# Side-chain preferences at a nanobody interface with a RelE/ParE family toxin

A glutamate on a helix near the N terminus of the target lay in the grip of two nanobody side chains, an arginine and a serine. It belonged to a site that also took in hydrophobic strand residues, several basic side chains and neighbouring loops. The target was a type II toxin-antitoxin system RelE/ParE family toxin from Pseudomonadota, and the binder was a 117-residue nanobody (VHH).

Target sequence: MIFIETPIFTEDVKELLSDEEYAEFQEYLADNPLAGDVIQQTGGLRKVRWSFQGKGKRGSVRIIYYYVTPASQIRLLLIYKKVFKMI

Starting nanobody sequence: QLQLVESGGGLVQAGGSLRLSCTASGSSNYMGWFRQGPGKEREFVAVIFVSRGSTYYVDSVKGRFTISRDNAKNTLYLQMNSLKSEDTAVYYCAALVNDDDNLNIYWGKGTRVTVSS

Predicted complex (target, then binder):
């Protein structure tokens, strides 16, 4: 499985995941390339939630990606945290 | 609601150029272009992360298309050079909004691009 990062993803993943957390996510997604929910009307973009526990903190991120079956490639577009609403 | 209005589509010969515009009624951190060719599903073309200016393109348009934004006019552009017949499609402006756990996509009405040989 080949992972291809966008510049957007590359910048943000460094802020959101440790190297170990990111490696664990890559292993998970390599074994489960269709794990993300299909985003309708996008031609196959998927959103997957990834929960992690690093440095004694719980967290989760959302990854937007798509899977290129003929090339066995996963293209990682965006990574972000849940947005908290303020009242 | 966020409203998106595209313009700039038309008929152009292969090898030619067009610039698409998209005026937005509000702000989004991620804006992009999708397209839908005849008999095909809508597909991703390009995205811009507005605050940092980082961009990404699908391989088929890389080096030929340039996405950009005019912050003062709240207008997204797609400069399309070296157009090919494969680029014939309805082009949609999109704004990607992360609202709670959902990724919401706001779509424009589309603008038609026809590339003749």
């Amino acid at each position: 499985m080949i992972f291809i990062e966008t510049p957007i993803f590359t910048e943000d993943v460094k802020e959101l995941l440790s190297d170990e957390e990111y490696a664990e996510f890559q292993e998970y997604l390599a074994d489960n390339p269709l794990a993300g929910d299909v985003i309708q009307q996008t031609g196959g973009l998927r959103k997957v939630r990834w929960s992690f526990q690093g440095k004694g903190k719980r967290g989760s991120v959302r990854i937007i990606y798509y899977y290129v079956t003929p090339a066995s490639q996963i293209r990682l577009l965006l990574i972000y945290k849940k947005v908290f609403k303020m009242i | 609601q966020l409203q998106l209005v595209e313009s700039g589509g038309g008929l152009v010969q292969a090898g030619g150029s067009l610039r698409l515009s998209c005026t937005a009624s509000g702000s989004s951190n991620y804006m992009g272009w999708f397209r839908q060719g005849p008999g095909k599903e809508r597909e991703f073309v390009a995205v811009i992360f507005v605050s940092r200016g980082s961009t990404y393109y699908v391989d088929s348009v890389k080096g030929r298309f340039t996405i950009s934004r005019d912050n003062a006019k709240n207008t997204l552009y797609l400069q399309m050079n070296s157009l090919k017949s494969e680029d014939t499609a309805v082009y949609y402006c999109a704004a990607l909004v992360n609202d709670d756990d959902n990724l919401n996509i706001y779509w424009g009405k589309g603008t038609r691009v026809t590339v003749s040989s």

Every structure and every effect on binding described here was computed, and none was measured. Numbering runs sequentially along each chain and follows no antibody scheme. All mutations were in the nanobody, and target residues are marked as the toxin's. Each mutant was compared with the parent sequence, the best design at that point.

## 1. Y56E+D100Y

The Y56E+D100Y mutant was predicted to bind more weakly than the starting sequence. Y56, at the edge of the second binding loop (CDR2), had rested on toxin T6 and L77, while D100 in CDR3 had formed a salt bridge with toxin K85. The mutant could not be placed reliably on the target. A carboxylate would plausibly sit poorly against leucine, but the effects of the two mutations could not be separated.

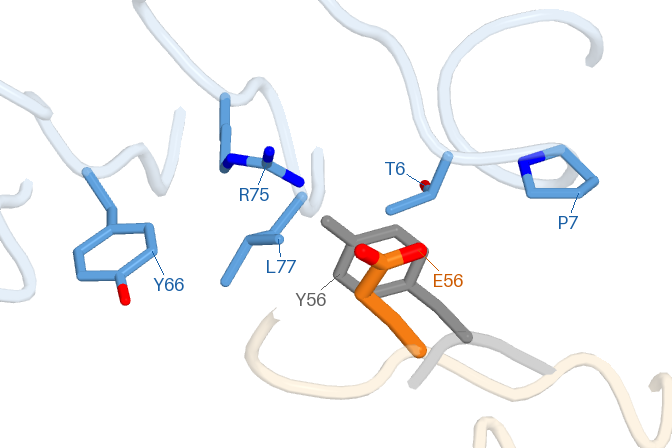
Y56E is shown with the old side chain in gray, the new one in orange, and toxin T6, P7, Y66, R75 and L77 in blue. Dashes in these pictures mark polar contacts in a single prediction; the description keeps to bonds found in a majority of the models.

## 2. Y30A+N98F

Y30A+N98F left predicted binding about unchanged, and the parent sequence was retained. In CDR1, alanine gave up the contact between Y30 and toxin L78. In CDR3, N98 had lain against toxin Y80 and V83 and hydrogen bonded to the backbone of toxin K81, whereas F98 touched toxin L78 and Y80. The new ring may have compensated for the missing one by covering the same leucine.

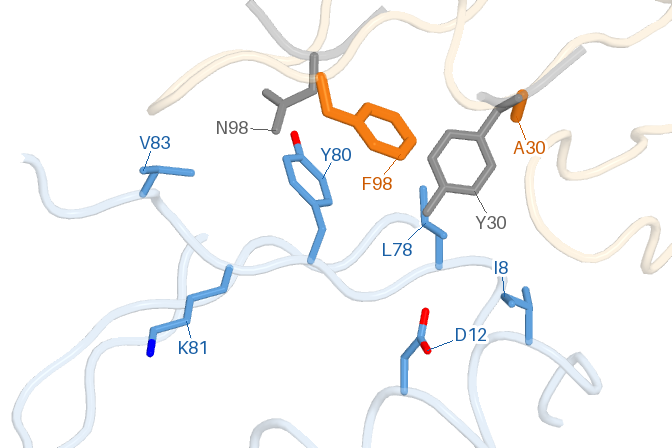
N98F and Y30A are shown with toxin I8, D12, L78, Y80, K81 and V83.

## 3. R52I

R52I was expected to hurt binding. This CDR2 arginine had formed salt bridges with toxin E11 and D12, adjacent acids on the helix. No dependable bound arrangement emerged with isoleucine, which is shorter and uncharged, so the loss of charge pairing was the likely cause.

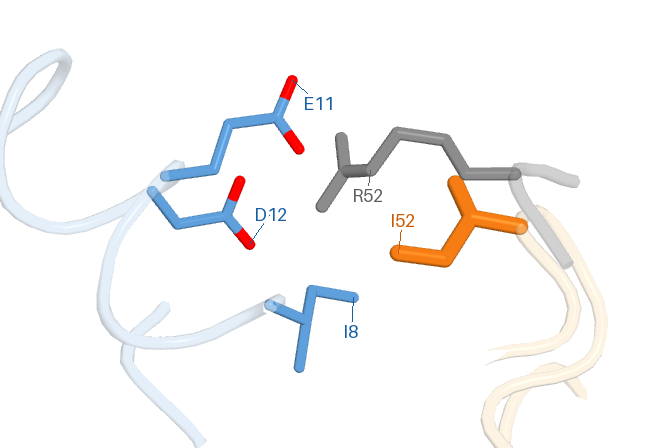
R52I is shown beside toxin I8, E11 and D12.

## 4. Y30R+D99E

Weaker binding was predicted for Y30R+D99E. The parent sequence had set Y30 against toxin L78 and paired D99 with toxin K85, but the mutant's position was too uncertain for new contacts to be assigned. Putting a charge beside leucine was the more drastic chemical change, although the longer acid at position 99 could also have contributed.

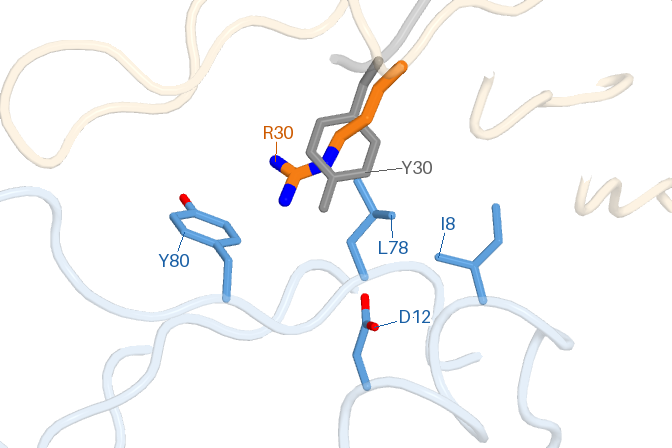
Y30R is shown with toxin I8, D12, L78 and Y80.

## 5. S54T+D100G

The S54T+D100G mutant was predicted to bind more tightly and became the parent sequence. Threonine preserved the serine's hydrogen bond to toxin E11 and, with its extra methyl group, also packed against toxin P7 and I8. Glycine surrendered the salt bridge from D100 to toxin K85 but formed a main-chain hydrogen bond with the backbone of toxin V83, perhaps because the loop could bend more freely.

Elsewhere, nanobody Y56 gained contact with toxin P7, and nanobody N102 hydrogen bonded to toxin K47. Neither mutation was examined alone, so the gain belonged to the pair.

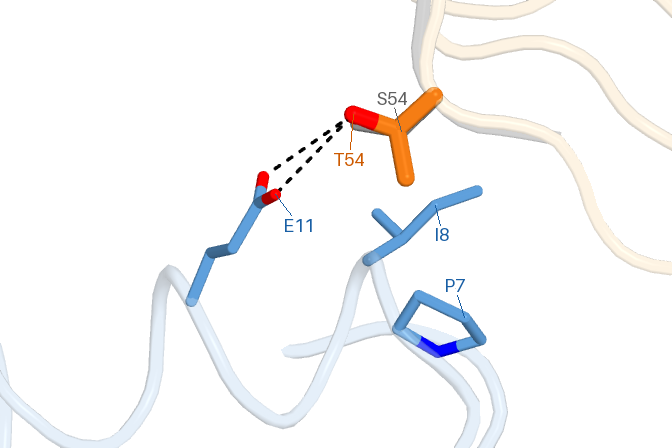
S54T is shown next to toxin P7, I8 and E11.

## 6. T54Y+D101N

T54Y+D101N was expected to hurt binding severely. T54 had fitted against toxin P7, I8 and E11, and D101 had formed salt bridges with toxin R62 and K82. The mutant yielded no trustworthy complex. Tyrosine may have crowded the helix, and asparagine removed the charge that had complemented two basic residues; either or both could have been responsible.

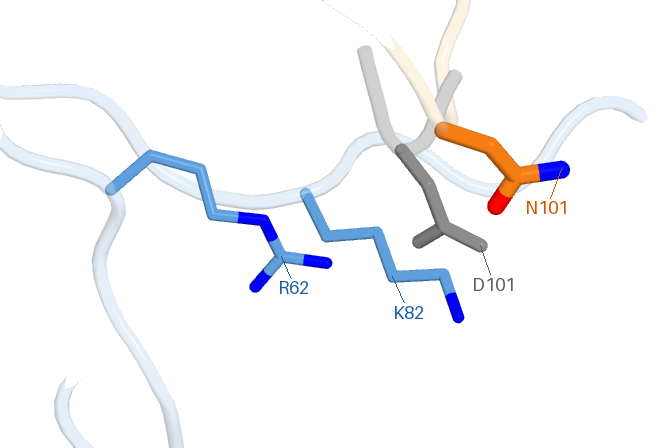
D101N is shown with toxin R62 and K82.

## 7. R52Y+L103Y

With R52Y+L103Y, the nanobody was predicted to bind far more weakly. R52 had engaged toxin E11 and D12, while L103 in CDR3 had nestled against toxin I64 and Y80 and made a backbone hydrogen bond to the latter. Where the tyrosines would lie remained unresolved. The pair removed a positive charge at one contact and added bulk at another, and this mutant could not apportion the loss.

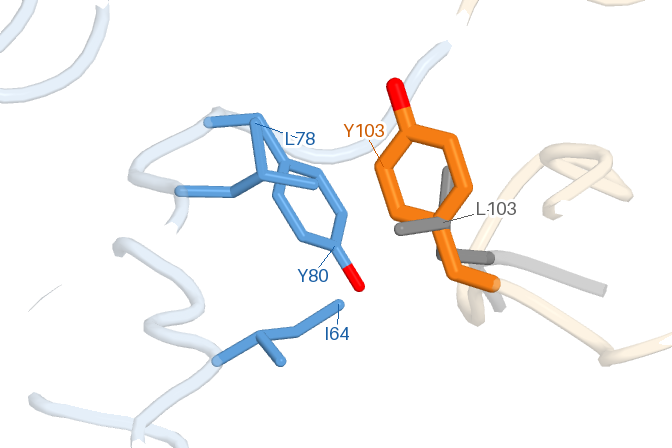
L103Y is shown among toxin I64, L78 and Y80.

## 8. N98F

On its own, N98F was expected to hurt binding. Phenylalanine still touched toxin Y80 and V83 but lacked the hydrogen bond to the backbone of toxin K81, and nanobody D101 lost its salt bridge with toxin K82. The ring did not reach toxin L78 as it had alongside Y30A. Its effect may therefore have depended on room left at position 30, though the parent sequence had also changed in the meantime.

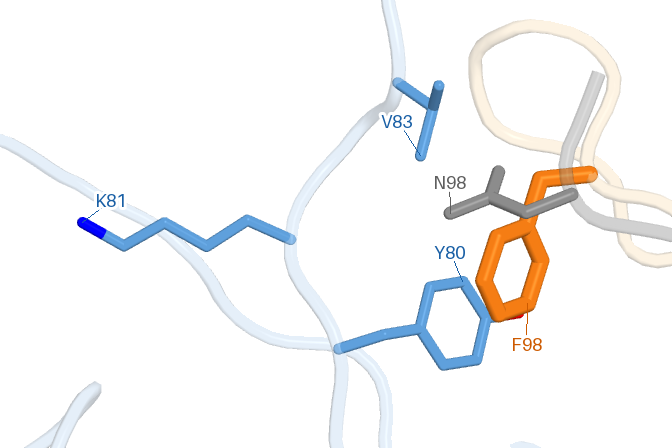
N98F is shown beside toxin Y80, K81 and V83.

## 9. Y56F

The Y56F mutant was predicted to bind more weakly. Without its hydroxyl group, the ring remained on toxin T6 and L77 but no longer contacted toxin P7. This suggested that an aromatic ring alone was insufficient here, and that the hydroxyl helped to position it or supplied a polar interaction.

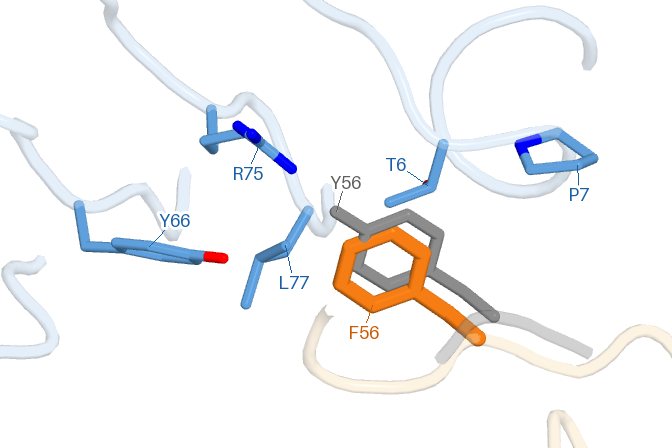
Y56F is shown with toxin T6, P7, Y66, R75 and L77.

## 10. D99E

D99E made no appreciable difference to predicted binding and was not carried forward. In this parent sequence D99 only grazed toxin K85, and glutamate found no consistent partner. Nanobody Y56 also lost contact with toxin L77, at no evident cost. Position 99 appeared peripheral enough to accept either acid.

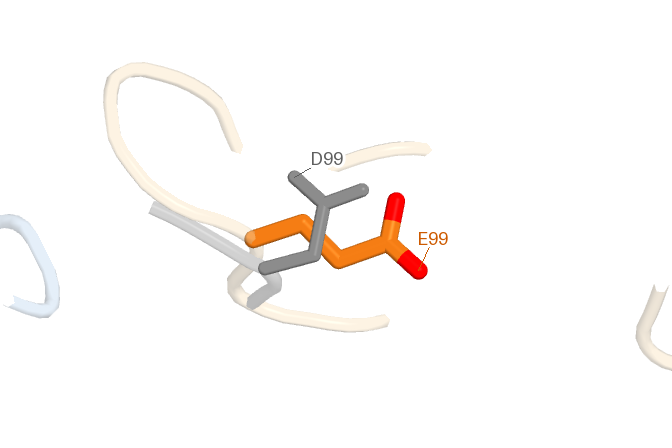
D99E is shown with no toxin residue close enough to be drawn.

## 11. Y30S+R52N

Much weaker binding was predicted for Y30S+R52N. Small polar residues replaced both the ring on toxin L78 and the arginine paired with toxin E11 and D12, and the binding geometry became uncertain. The outcome agreed with a need for positive charge at position 52, although the serine may have added to the loss.

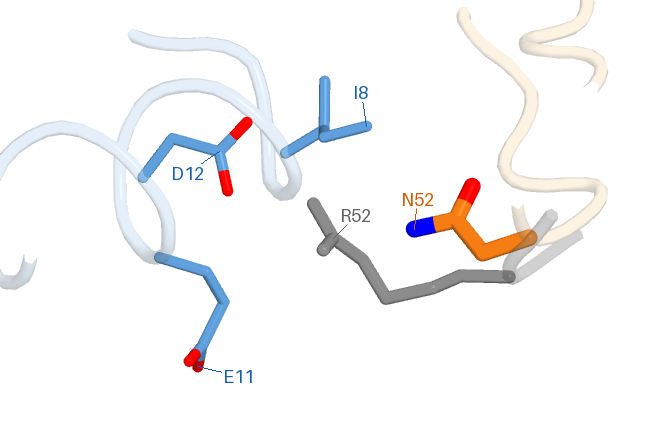
R52N is shown near toxin I8, E11 and D12.

## 12. T54V+D99W

T54V+D99W was expected to hurt binding. Valine resembles threonine in shape but lacks the hydroxyl that had bonded to toxin E11, while tryptophan put a large ring where D99 had scarcely reached toxin K85. The missing hydroxyl was a reasonable explanation, but with two mutations and no reliable structure it remained an inference.

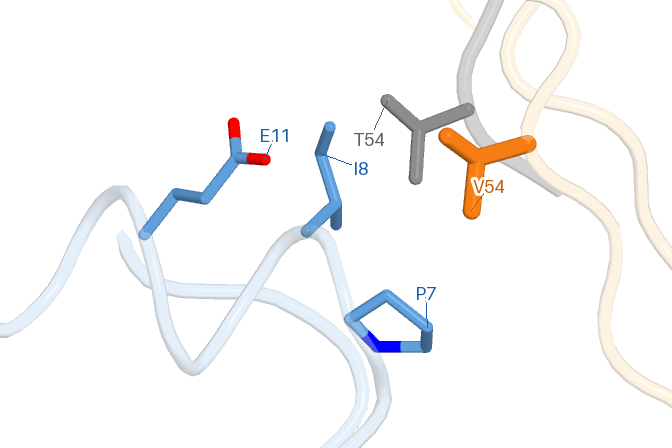
T54V is shown with toxin P7, I8 and E11.

## 13. F49M

The F49M mutant was predicted to bind more tightly, and this mutation joined S54T+D100G in the parent sequence. Both the old and the new CDR2 side chain lay against toxin I8, so the contacts did not explain the gain. Flexible methionine may simply have conformed to the branched isoleucine better than a rigid ring did.

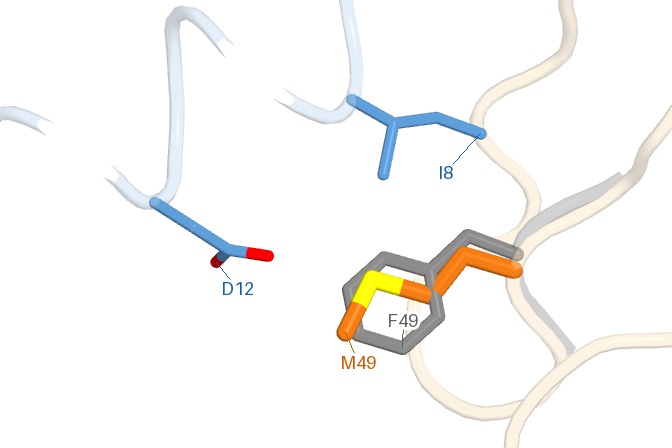
F49M is shown beside toxin I8 and D12.

## 14. T55H+N98G

T55H+N98G was expected to hurt binding. In CDR2, T55 had only brushed toxin P7, and histidine made similarly faint contact with toxin P7 and I8. Glycine formed a backbone hydrogen bond with toxin F84 but gave up the asparagine's contacts with toxin Y80, K81 and V83.

Nearby nanobody residues also let go: G100 lost its hydrogen bond to toxin V83, D101 its packing against toxin K82, and N102 its hydrogen bond to toxin K47. A new bond from nanobody Y30 to toxin D12 evidently did not compensate. The pattern suggested a loosened CDR3, without excluding an effect of the histidine.

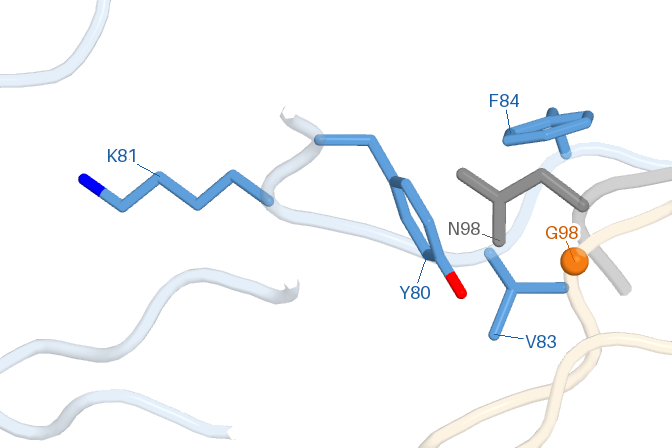
N98G is shown with toxin Y80, K81, V83 and F84.

## 15. R52Y+T55S

The R52Y+T55S mutant was predicted to bind far more weakly. Tyrosine made no lasting contact with the target, leaving nothing in place of the salt bridges to toxin E11 and D12. Serine, skimming toxin P7 and I8, was about as marginal as threonine had been. Removal of the arginine was thus the more probable cause, consistent with R52I.

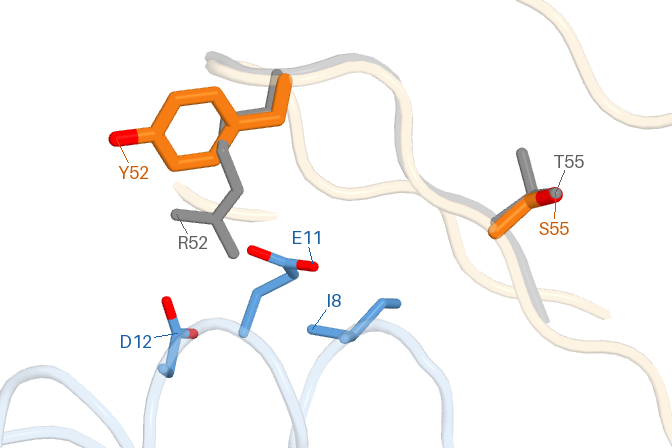
R52Y and T55S are shown with toxin I8, E11 and D12.

## 16. L103Y

L103Y alone was expected to hurt binding greatly. Tyrosine lay against toxin K47, abandoning the leucine's packing with toxin I64 and Y80 and the backbone hydrogen bond to the latter. Nanobody N102 also lost its bond to toxin K47, and nanobody R52 its packing against toxin E11. The hydrophobic space that held leucine apparently could not accommodate a longer, flatter side chain with a polar tip.

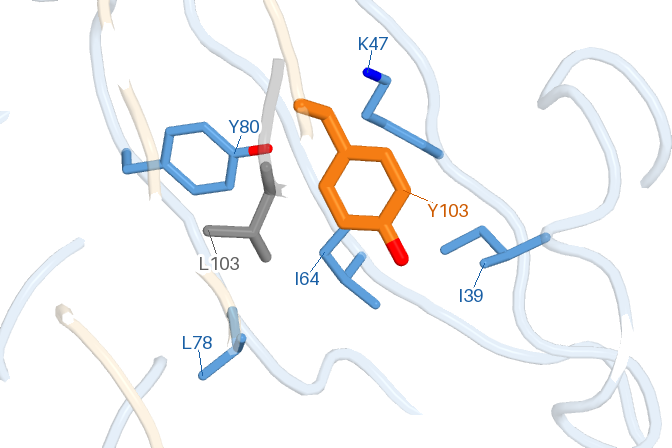
L103Y is shown with toxin I39, K47, I64, L78 and Y80.

## 17. T55M+N98I

T55M+N98I was expected to help binding, and both mutations were kept. Methionine made only glancing contact with toxin P7 and I8. Isoleucine maintained the packing against toxin Y80 and V83 without the hydrogen bond to toxin K81. Nanobody D101 gained a backbone hydrogen bond to toxin K47 and ceased packing against toxin K82, while nanobody N102 lost its bond to toxin K47.

A compact hydrophobic residue at position 98 may have suited this surface better than polar asparagine, bulky phenylalanine or glycine, but a contribution from M55 could not be ruled out.

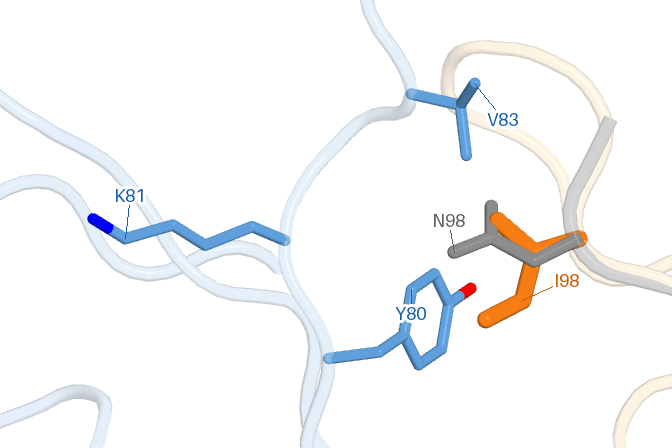
N98I is shown beside toxin Y80, K81 and V83.

## The best design and what the predictions favored

The best design carried F49M+S54T+T55M+N98I+D100G. It was predicted to bind far more tightly than the starting nanobody, and its interface was modelled with confidence.

Final nanobody sequence: QLQLVESGGGLVQAGGSLRLSCTASGSSNYMGWFRQGPGKEREFVAVIMVSRGTMYYVDSVKGRFTISRDNAKNTLYLQMNSLKSEDTAVYYCAALVIDGDNLNIYWGKGTRVTVSS

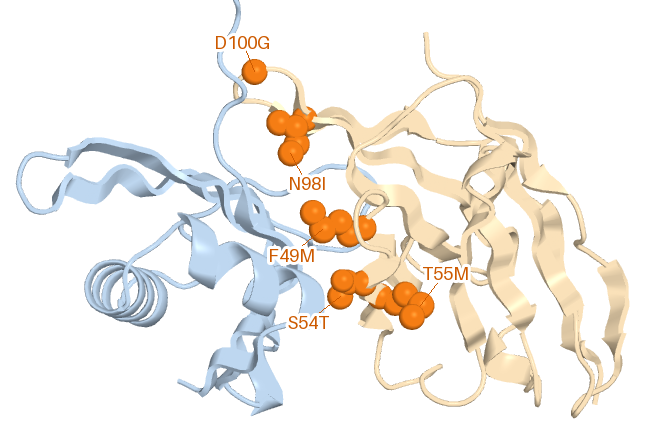
The whole final complex is shown with the toxin in pale blue, the nanobody in pale orange, and the side chains that differ from the start as orange spheres.

At the toxin helix, the predictions favored arginine at nanobody position 52, paired with toxin E11 and D12. Around it they favored methionine at 49 against toxin I8, and a small hydroxyl-bearing threonine at 54 that both packed on the helix and bonded to toxin E11. Tyrosine was preferred at 56, where it covered toxin T6, P7 and L77 and, in the final complex, hydrogen bonded to toxin Y66.

In CDR3, the favored arrangement placed medium-sized aliphatic residues around toxin Y80, with L103 also reaching toxin I64 and I98 reaching toxin V83. Between them, G100 bonded to the toxin backbone and acidic D101 paired with toxin R62. Y30 of CDR1 covered toxin L78, while positions 55 and 99 made little direct contact.

The nanobody framework completed the interface: F34 met toxin T42 and L45, R42 met toxin Q41 and G43, F44 met toxin L77, D59 paired with toxin R75, and W107 met toxin Q41 and T42. These positions were never varied, so their preferences remained unknown.

The predictions argued most clearly against an uncharged residue at 52, tyrosine at 103 and loss of the hydroxyl at 56, and also against phenylalanine at 98 with Y30 in place. On the less direct evidence of paired mutations, they disfavored neutralizing D101, reducing position 98 to glycine, and placing a bulky or purely hydrophobic side chain at 54.